Our starting design was a 75-residue helical minibinder, set against a PadR family transcriptional regulator from Lentihominibacter.

Here is the target: MAFKIESSLLDACALAILTRGDTYGYEITQSMKQAIVVSESTLYPVLRRLQKENFCKTYDEPYQGRNRRYYSITEEGRAKLEEYKLQWIDYKTAIETFLGDADNPVQAASDADDSASGTDNENQKKLGGNDDE

And here is the starting binder: SSEEEEEKLKEEARDLKEIAKDFFQDKLDEKGLTNLSELEKVRLFMKFVKKFFKEMPEVRKEILEMLEEEEEALQ

Structure prediction before any mutation:
């Protein structure tokens, strides 16, 4: 990924997921993976930090002969999420100053006349050659 | 003191091991790996820990030492 996701944004995403209902670490990871590139090794510091700051709590429920740990957002966590949402707006606005195209708003693209029917979609798949062993 | 720092590292490693174990067990369920011996699970978890804590070598070392003791006790 060309942009590294800042850790406070990951904290915000995890809190947002928890507002939808209590869940466990694997499911939080899978939910994030649907939108961003993330791994379990990226997520565990997020969940640990949120718990240490009292933005979430944990409890165990029996699952298939073991206890599964669930995360539940606290009122402090909900307040923190609202703060993150405001900070995200400021961050997004700042970046748009340089990356936005104010002279080409939501209009038909002037370069839409591309006759390459059947042209390769560039499948920019990052190979999983990072074997961490 | 250095002894206090070492004990704090070991407490931290125990807490992080619990978190890693939660993720590991969920991942085993996802992959359908349900008939592993306790020894096989410890060995697989050691491989998981190496990747999971790639960025925390001191914690990784402490957890792997704990797991090596568990492995030896199962043999």
């Amino acid at each position: 990924m060309a942009f590294k996701i800042e850790s406070s944004l990951l904290d915000a995403c995890a809190l947002a997921i928890l507002t939808r209902g209590d869940t466990y670490g694997y499911e939080i990871t899978q939910s994030m993976k649907q939108a961003i590139v993330v791994s379990e090794s990226t997520l565990y510091p997020v969940l640990r930090r949120l718990q240490k700051e009292n933005f979430c709590k944990t409890y165990d429920e029996p699952y298939q002969g073991r206890n599964r740990r669930y995360y539940s957002i606290t009122e402090e966590g909900r307040a923190k999420l609202e703060e993150y949402k405001l900070q995200w707006i400021d961050y997004k606005t700042a970046i748009e100053t340089f990356l936005g195209d104010a002279d080409n708003p939501v209009q038909a693209a002037s370069d839409a006349d591309d006759s390459a029917s059947g042209t390769d979609n560039e499948n920019q798949k990052k190979l999983g050659g990072n074997d961490d062993e | 003191s250095s002894e206090e720092e070492e004990e704090k590292l070991k407490e931290e490693a125990r807490d992080l091991k619990e978190i890693a174990k939660d993720f590991f067990q969920d991942k085993l369920d996802e992959k359908g790996l349900t008939n592993l011996s306790e020894l096989e699970k410890v060995r697989l978890f050691m491989k998981f820990v190496k990747k999971f804590f790639k960025e925390m070598p001191e914690v990784r070392k402490e957890i792997l030492e704990m797991l090596e003791e568990e492995e030896e006790a199962l043999q």

The binder's first helix made most of the contacts. Its Leu16 and Phe23 sat in a patch that included target Tyr44 and Leu47, while its acidic side chains paired with target Arg48, Arg66, Arg68 and Arg69. From the second helix, binder Phe52 and Phe53 also met Tyr44. All the structures and binding effects you'll meet here are predictions, not experimental measurements.

## Glu12→Arg/Glu30→Tyr

Let's begin with two binder acids: Glu12 formed a salt bridge with target Arg48, and Glu30 lay against target Tyr26. Here's the takeaway: predicted binding deteriorated, and the starting design stayed. The variant could not be placed reliably, though repulsion between arginines is one plausible cause.

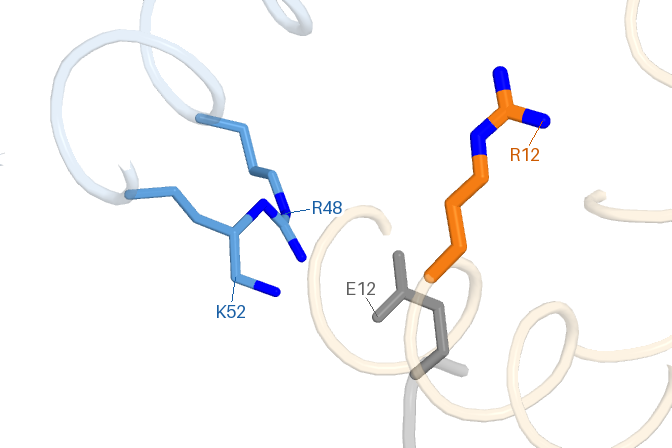
Glu12→Arg near target Arg48 and Lys52, with the old side chain gray, the new one orange and target residues blue. The close-ups each come from a single predicted structure, whose polar contacts are dashed; only those that persist from model to model count as bonds in the text.

## Lys51→Phe

On the binder's second helix, Lys51 only grazed target Ser41. The phenylalanine variant probably bound about as strongly, by prediction, and was not kept. The ring merely brushed target Ser39, Glu40 and Ser41, apparently finding little to bury itself against.

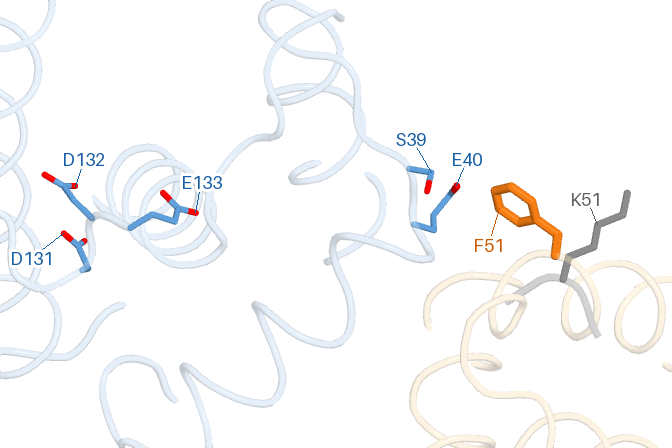
Lys51→Phe with target Ser39, Glu40 and Asp131 through Glu133.

## Lys54→Tyr

Binder Lys54 sat in a loop, without lasting target contact. Predicted affinity after substituting tyrosine: essentially unchanged, so lysine stayed. The tyrosine did not engage the target either.

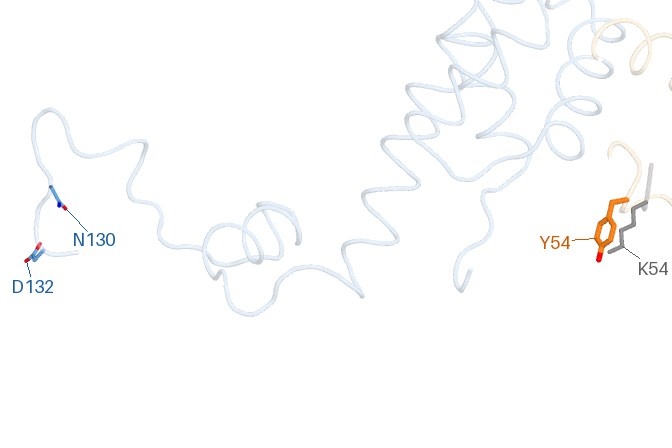
Lys54→Tyr with target Asn130 and Asp132.

## Glu30→Trp/Lys51→His

Next, rings replaced binder Glu30, beside target Tyr26, and binder Lys51, near target Ser41. The takeaway: modelled binding deteriorated sharply. No dependable pose emerged, so contacts cannot tell us which substitution was responsible.

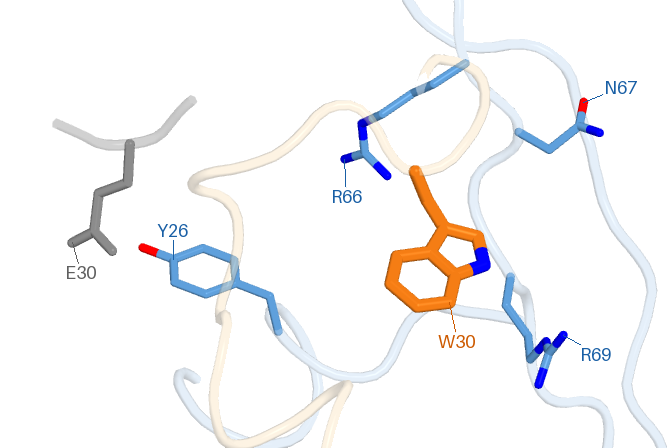
Glu30→Trp laid onto the earlier design's pose, with target Tyr26, Arg66, Asn67 and Arg69.

## Asp22→Glu/Phe23→Met

Binder Asp22 paired with target Arg69, while Phe23 nestled among target Gly25, Glu40, Leu43 and Leu47. This variant was expected to bind about as strongly as the start, and was set aside. Glu22 touched Arg69 and hydrogen-bonded to target Tyr71, but Met23 only skimmed the surface. A gain may have offset a loss.

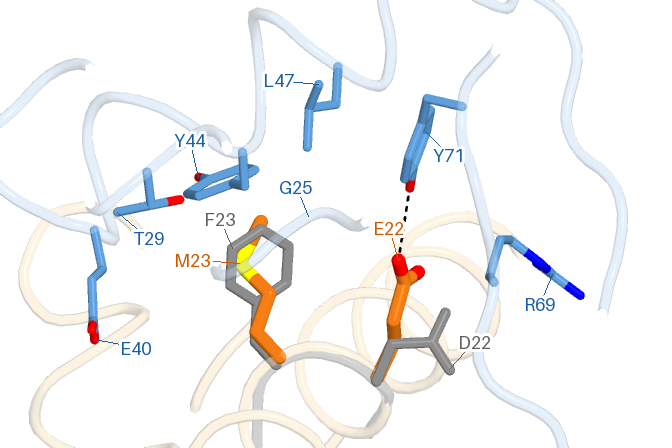
Asp22→Glu/Phe23→Met with target residues including Tyr44, Leu47, Arg69 and Tyr71.

## Asp22→Lys/Asp26→Leu

Now consider binder Asp22, the partner of target Arg69, together with Asp26, which rested on target Tyr24 and Tyr26 and bridged Arg66 and Arg68. Computed affinity after these substitutions: greatly reduced. The binder's placement became uncertain. Removing two acids and adding a positive charge presumably suited this arginine-rich surface poorly.

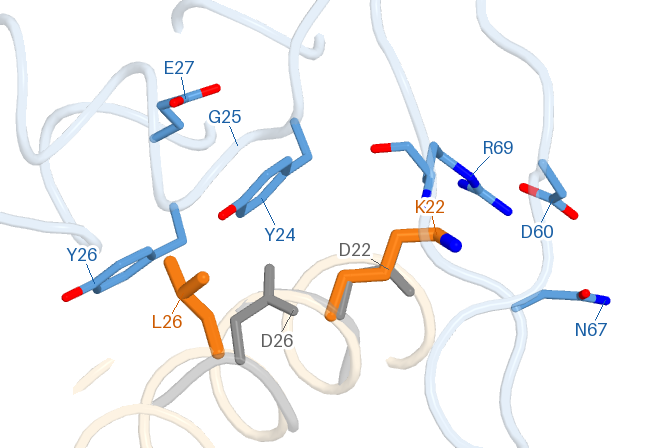
Asp22→Lys/Asp26→Leu laid onto the earlier pose, with target residues including Tyr24, Tyr26 and Arg69.

## Lys47→Arg

Lys47, on the binder's second helix, had no regular partner on the target. Here's the takeaway: predicted binding held steady, and the starting design remained. Arginine kept the charge and likewise found no partner.

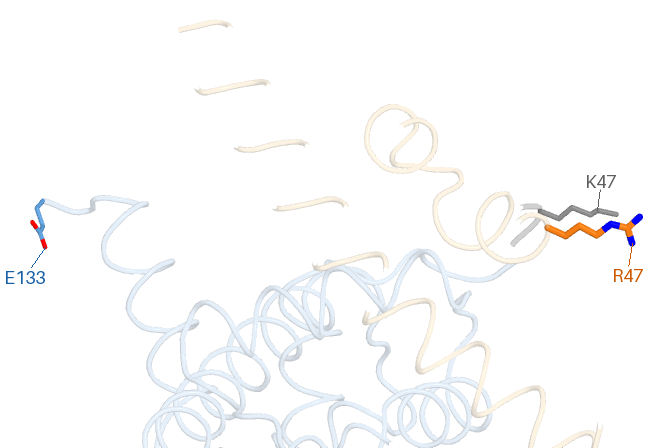
Lys47→Arg with target Glu133.

## Ala20→Ser/Gln25→Asp

Back on the binder's first helix, Ala20 made no persistent contact, and Gln25 leaned on target Arg66. This variant probably bound more strongly, according to the prediction, and became the best design so far.

Binder Ser20 and Ile19 now met target Tyr44, and binder Glu11 paired with target Lys52, although Glu12 lost its salt bridge. Asp25 still touched Arg66, where a negative charge could be welcome. Either substitution might have supplied the gain.

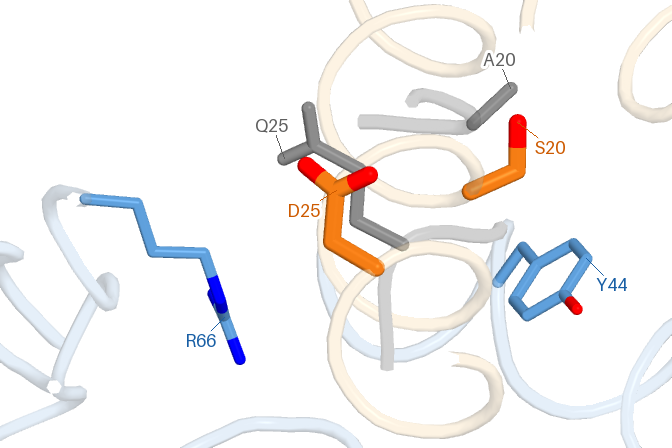
Ala20→Ser/Gln25→Asp with target Tyr44 and Arg66.

## Ile19→Val

In that new background, binder Ile19 contacted target Tyr44, Leu47 and Arg48. Predicted affinity after trimming it to valine: reduced. Val19 retained only Tyr44, and binder Glu11, Glu12 and Ser20 lost contacts too. Isoleucine's one extra carbon apparently helped seat the helix.

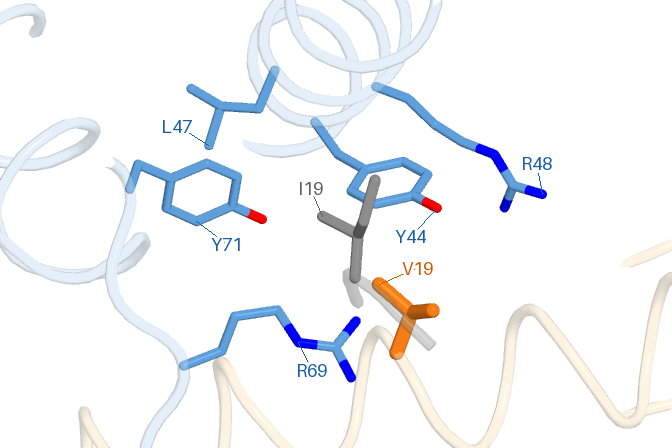
Ile19→Val with target residues including Tyr44, Leu47 and Arg48.

## Phe23→Tyr/Pro57→Glu

Binder Phe23 by now lay among target Gly25, Tyr26, Thr29, Tyr44 and Leu47, while Pro57, in the binder's third helix, had no stable contact. The takeaway: computed binding deteriorated greatly, with no trustworthy pose. Burying a hydroxyl may have been costly, but replacing the proline could also have altered the binder's fold.

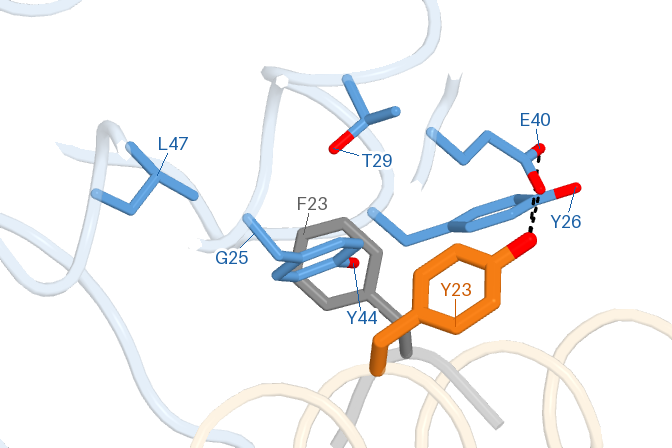
Phe23→Tyr with target residues including Tyr26, Thr29, Tyr44 and Leu47.

## Glu18→Trp

Binder Glu18 formed a salt bridge with target Arg69. The tryptophan variant was predicted to bind far less strongly. Its ring lay against Arg69 but could not replace the charge pairing, and binder Glu12, Ser20 and Phe23 each lost contact with a partner. Both lost charge and added bulk may have mattered.

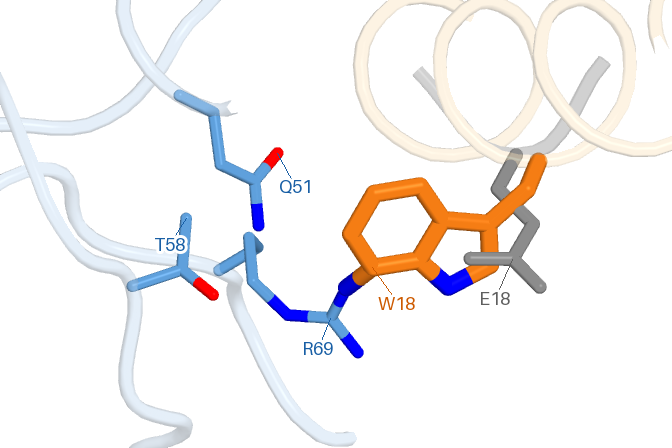
Glu18→Trp with target Gln51, Thr58 and Arg69.

## Asp26→Phe

What about a ring in place of binder Asp26, between target Tyr24, Tyr26, Arg66 and Arg68? Modelled affinity after this substitution: greatly reduced. No reliable arrangement was found. Despite the neighboring tyrosines, this site seemed to need an acid for its arginines.

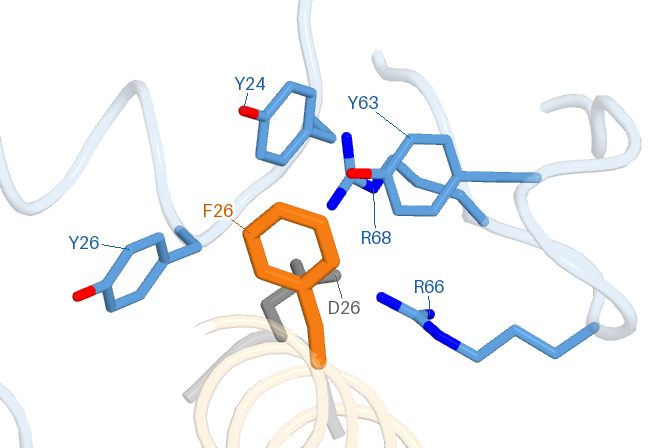
Asp26→Phe laid onto the earlier pose, with target Tyr24, Tyr26, Tyr63, Arg66 and Arg68.

## Asp25→Glu

This substitution lengthened binder Asp25, which touched target Arg66. Here's the takeaway: predicted binding deteriorated. Yet Glu25 gained a salt bridge to Arg66, and others formed elsewhere. Meanwhile, binder Phe23 lost target Tyr26 and Thr29, and binder Glu11 lost target Lys52. Perhaps the new pairings came at the expense of the overall fit.

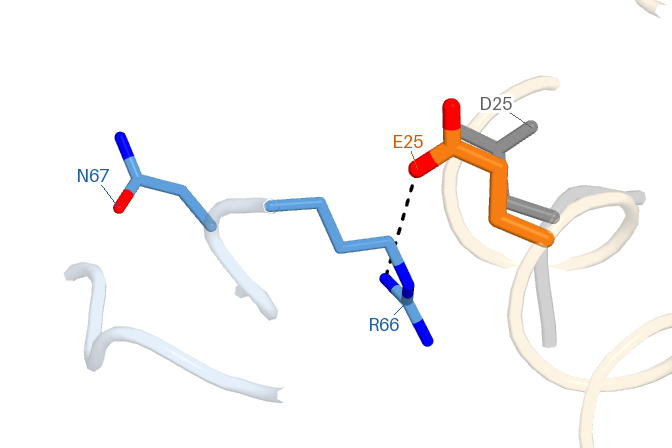
Asp25→Glu with target Arg66 and Asn67.

## Asp26→Glu/Glu58→Lys

Binder Asp26 engaged target Tyr24, Tyr26, Arg66 and Arg68, whereas Glu58, on the binder's third helix, had no consistent contact. This variant was expected to bind far more strongly, and became the best design so far.

Glu26 kept the same partners, and Lys58 found none. Binder Glu18 settled against target Arg69, and binder Glu30 hydrogen-bonded to target Tyr26, while the second helix shed some contacts. The longer acid may have let the first helix sit better, though an indirect contribution from Lys58 remains possible.

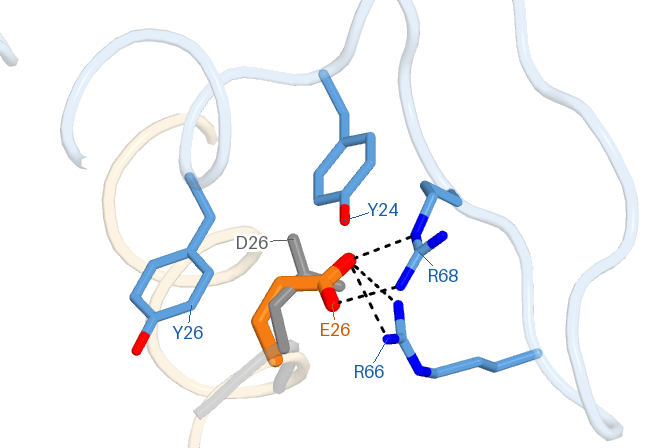
Asp26→Glu with target Tyr24, Tyr26, Arg66 and Arg68.

## Asp15→Lys/Ile19→Val

In this updated binder, Asp15 paired with target Arg48, and Ile19 still met target Tyr44, Leu47 and Arg48. Predicted affinity after both substitutions: greatly reduced, with the pose left unresolved. Valine had already been unfavorable alone, and a lysine facing Arg48 plausibly added repulsion.

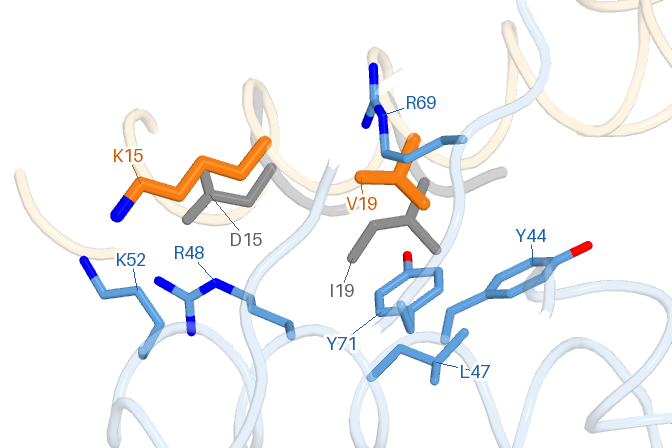
Asp15→Lys/Ile19→Val laid onto the earlier pose, with target residues including Tyr44, Leu47, Arg48 and Lys52.

## Asp25→Gln/Glu26→Asp

Here two binder positions returned to their starting residues. Asp25 had touched target Arg66, and Glu26 had engaged target Tyr24, Tyr26, Arg66 and Arg68. The takeaway: modelled binding deteriorated sharply.

The local partners survived, but binder Glu11, Glu12 and Glu18 lost contacts farther along the helix. Because Ser20 and Lys58 were still present, this suggests that Asp25, Glu26 or both mattered to the earlier gains.

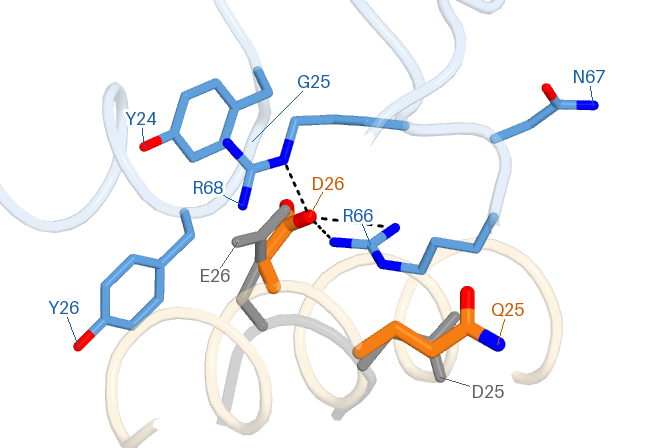
Asp25→Gln/Glu26→Asp with target residues including Tyr24, Tyr26, Arg66 and Arg68.

## Phe23→Trp/Phe48→Tyr

Binder Phe23 was surrounded by target Gly25, Tyr26, Thr29, Glu40, Tyr44 and Leu47, while binder Phe48 scarcely reached Tyr44. This variant probably bound far less strongly, as modelled. Tyr48 gained a hydrogen bond to Tyr44, but Trp23 lost Gly25 and Leu47. The larger ring may have fitted poorly, although neither substitution was tried alone.

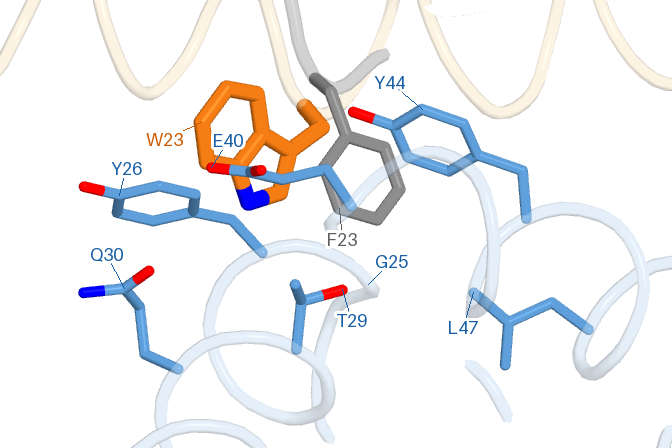
Phe23→Trp with target residues including Gly25, Tyr26, Tyr44 and Leu47.

## Glu12→Arg

Now we see this substitution by itself, with binder Glu12 resting against target Arg48. Computed affinity afterward: greatly reduced. Arg12 still touched Arg48, so the likely problem was placing like charges together.

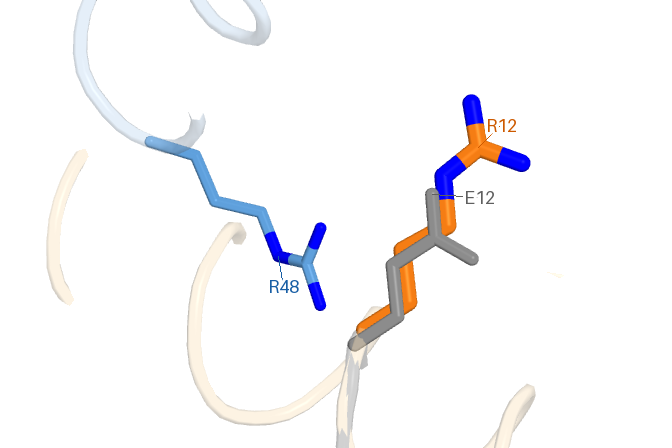
Glu12→Arg with target Arg48.

## Phe52→Gln

On the binder's second helix, Phe52 made a backbone hydrogen bond with target Ser41. Here's the takeaway: predicted binding improved, and glutamine was kept. Gln52 preserved that bond while lying against target Tyr44 and hydrogen-bonding to it. Its amide apparently offered the tyrosine a polar partner that phenylalanine could not.

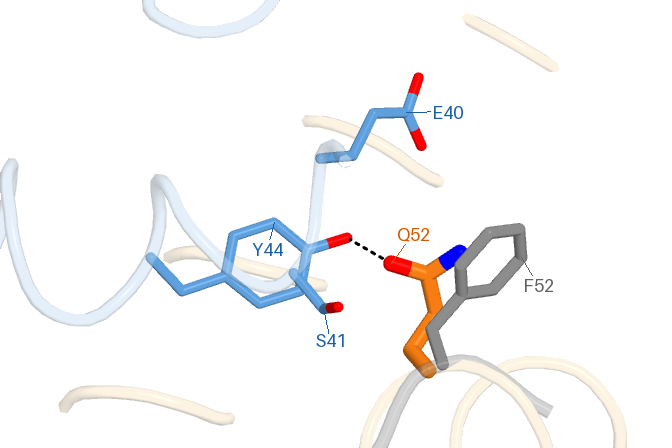
Phe52→Gln with target Glu40, Ser41 and Tyr44.

## What this target wants

That variant was the best overall, carrying Ala20→Ser/Gln25→Asp/Asp26→Glu/Phe52→Gln/Glu58→Lys. It was predicted to bind far better than the start, with a confidently modelled interface.

Here is its sequence: SSEEEEEKLKEEARDLKEISKDFFDEKLDEKGLTNLSELEKVRLFMKFVKKQFKEMPKVRKEILEMLEEEEEALQ

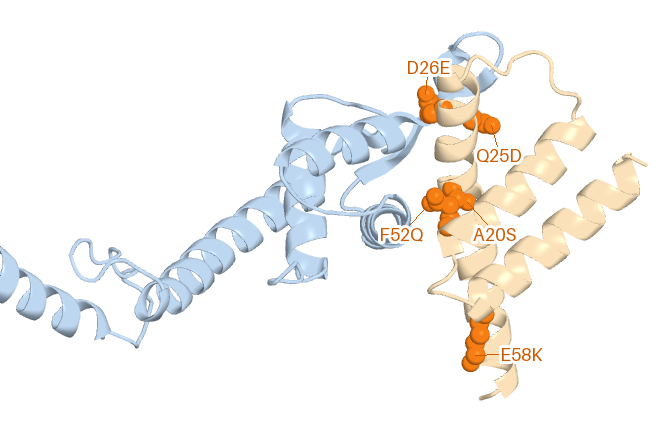
The final complex, with the target pale blue, the binder pale orange and side chains that differ from the start as orange spheres.

So what should you take away? First, the predictions favor a closely fitted hydrophobic center: binder Leu16, Ile19 and Phe23 around target Tyr44 and Leu47. Valine fell short at position 19. At position 23, methionine was tolerated, while tyrosine and tryptophan appeared in much poorer variants, each alongside another substitution.

Second, they favor acids along that same helix. Binder Glu11, Glu12 and Asp15 faced target Lys52 and Arg48, and binder Glu18 and Asp22 faced target Arg69. Binder Asp25, Glu26 and Asp29 met the target's Arg66 and Arg68 patch. Length seemed to matter too, with aspartate preferred at 25 and glutamate, on less direct evidence, at 26.

Third, they favor a hydrogen-bonding side chain at binder position 52, beside target Tyr44. Substitutions made alone at binder positions 47, 51 and 54 offered little. Above all, the predictions argue against replacing the arginine-facing acids with positive or hydrophobic residues, and against judging a new salt bridge without checking the rest of the helix.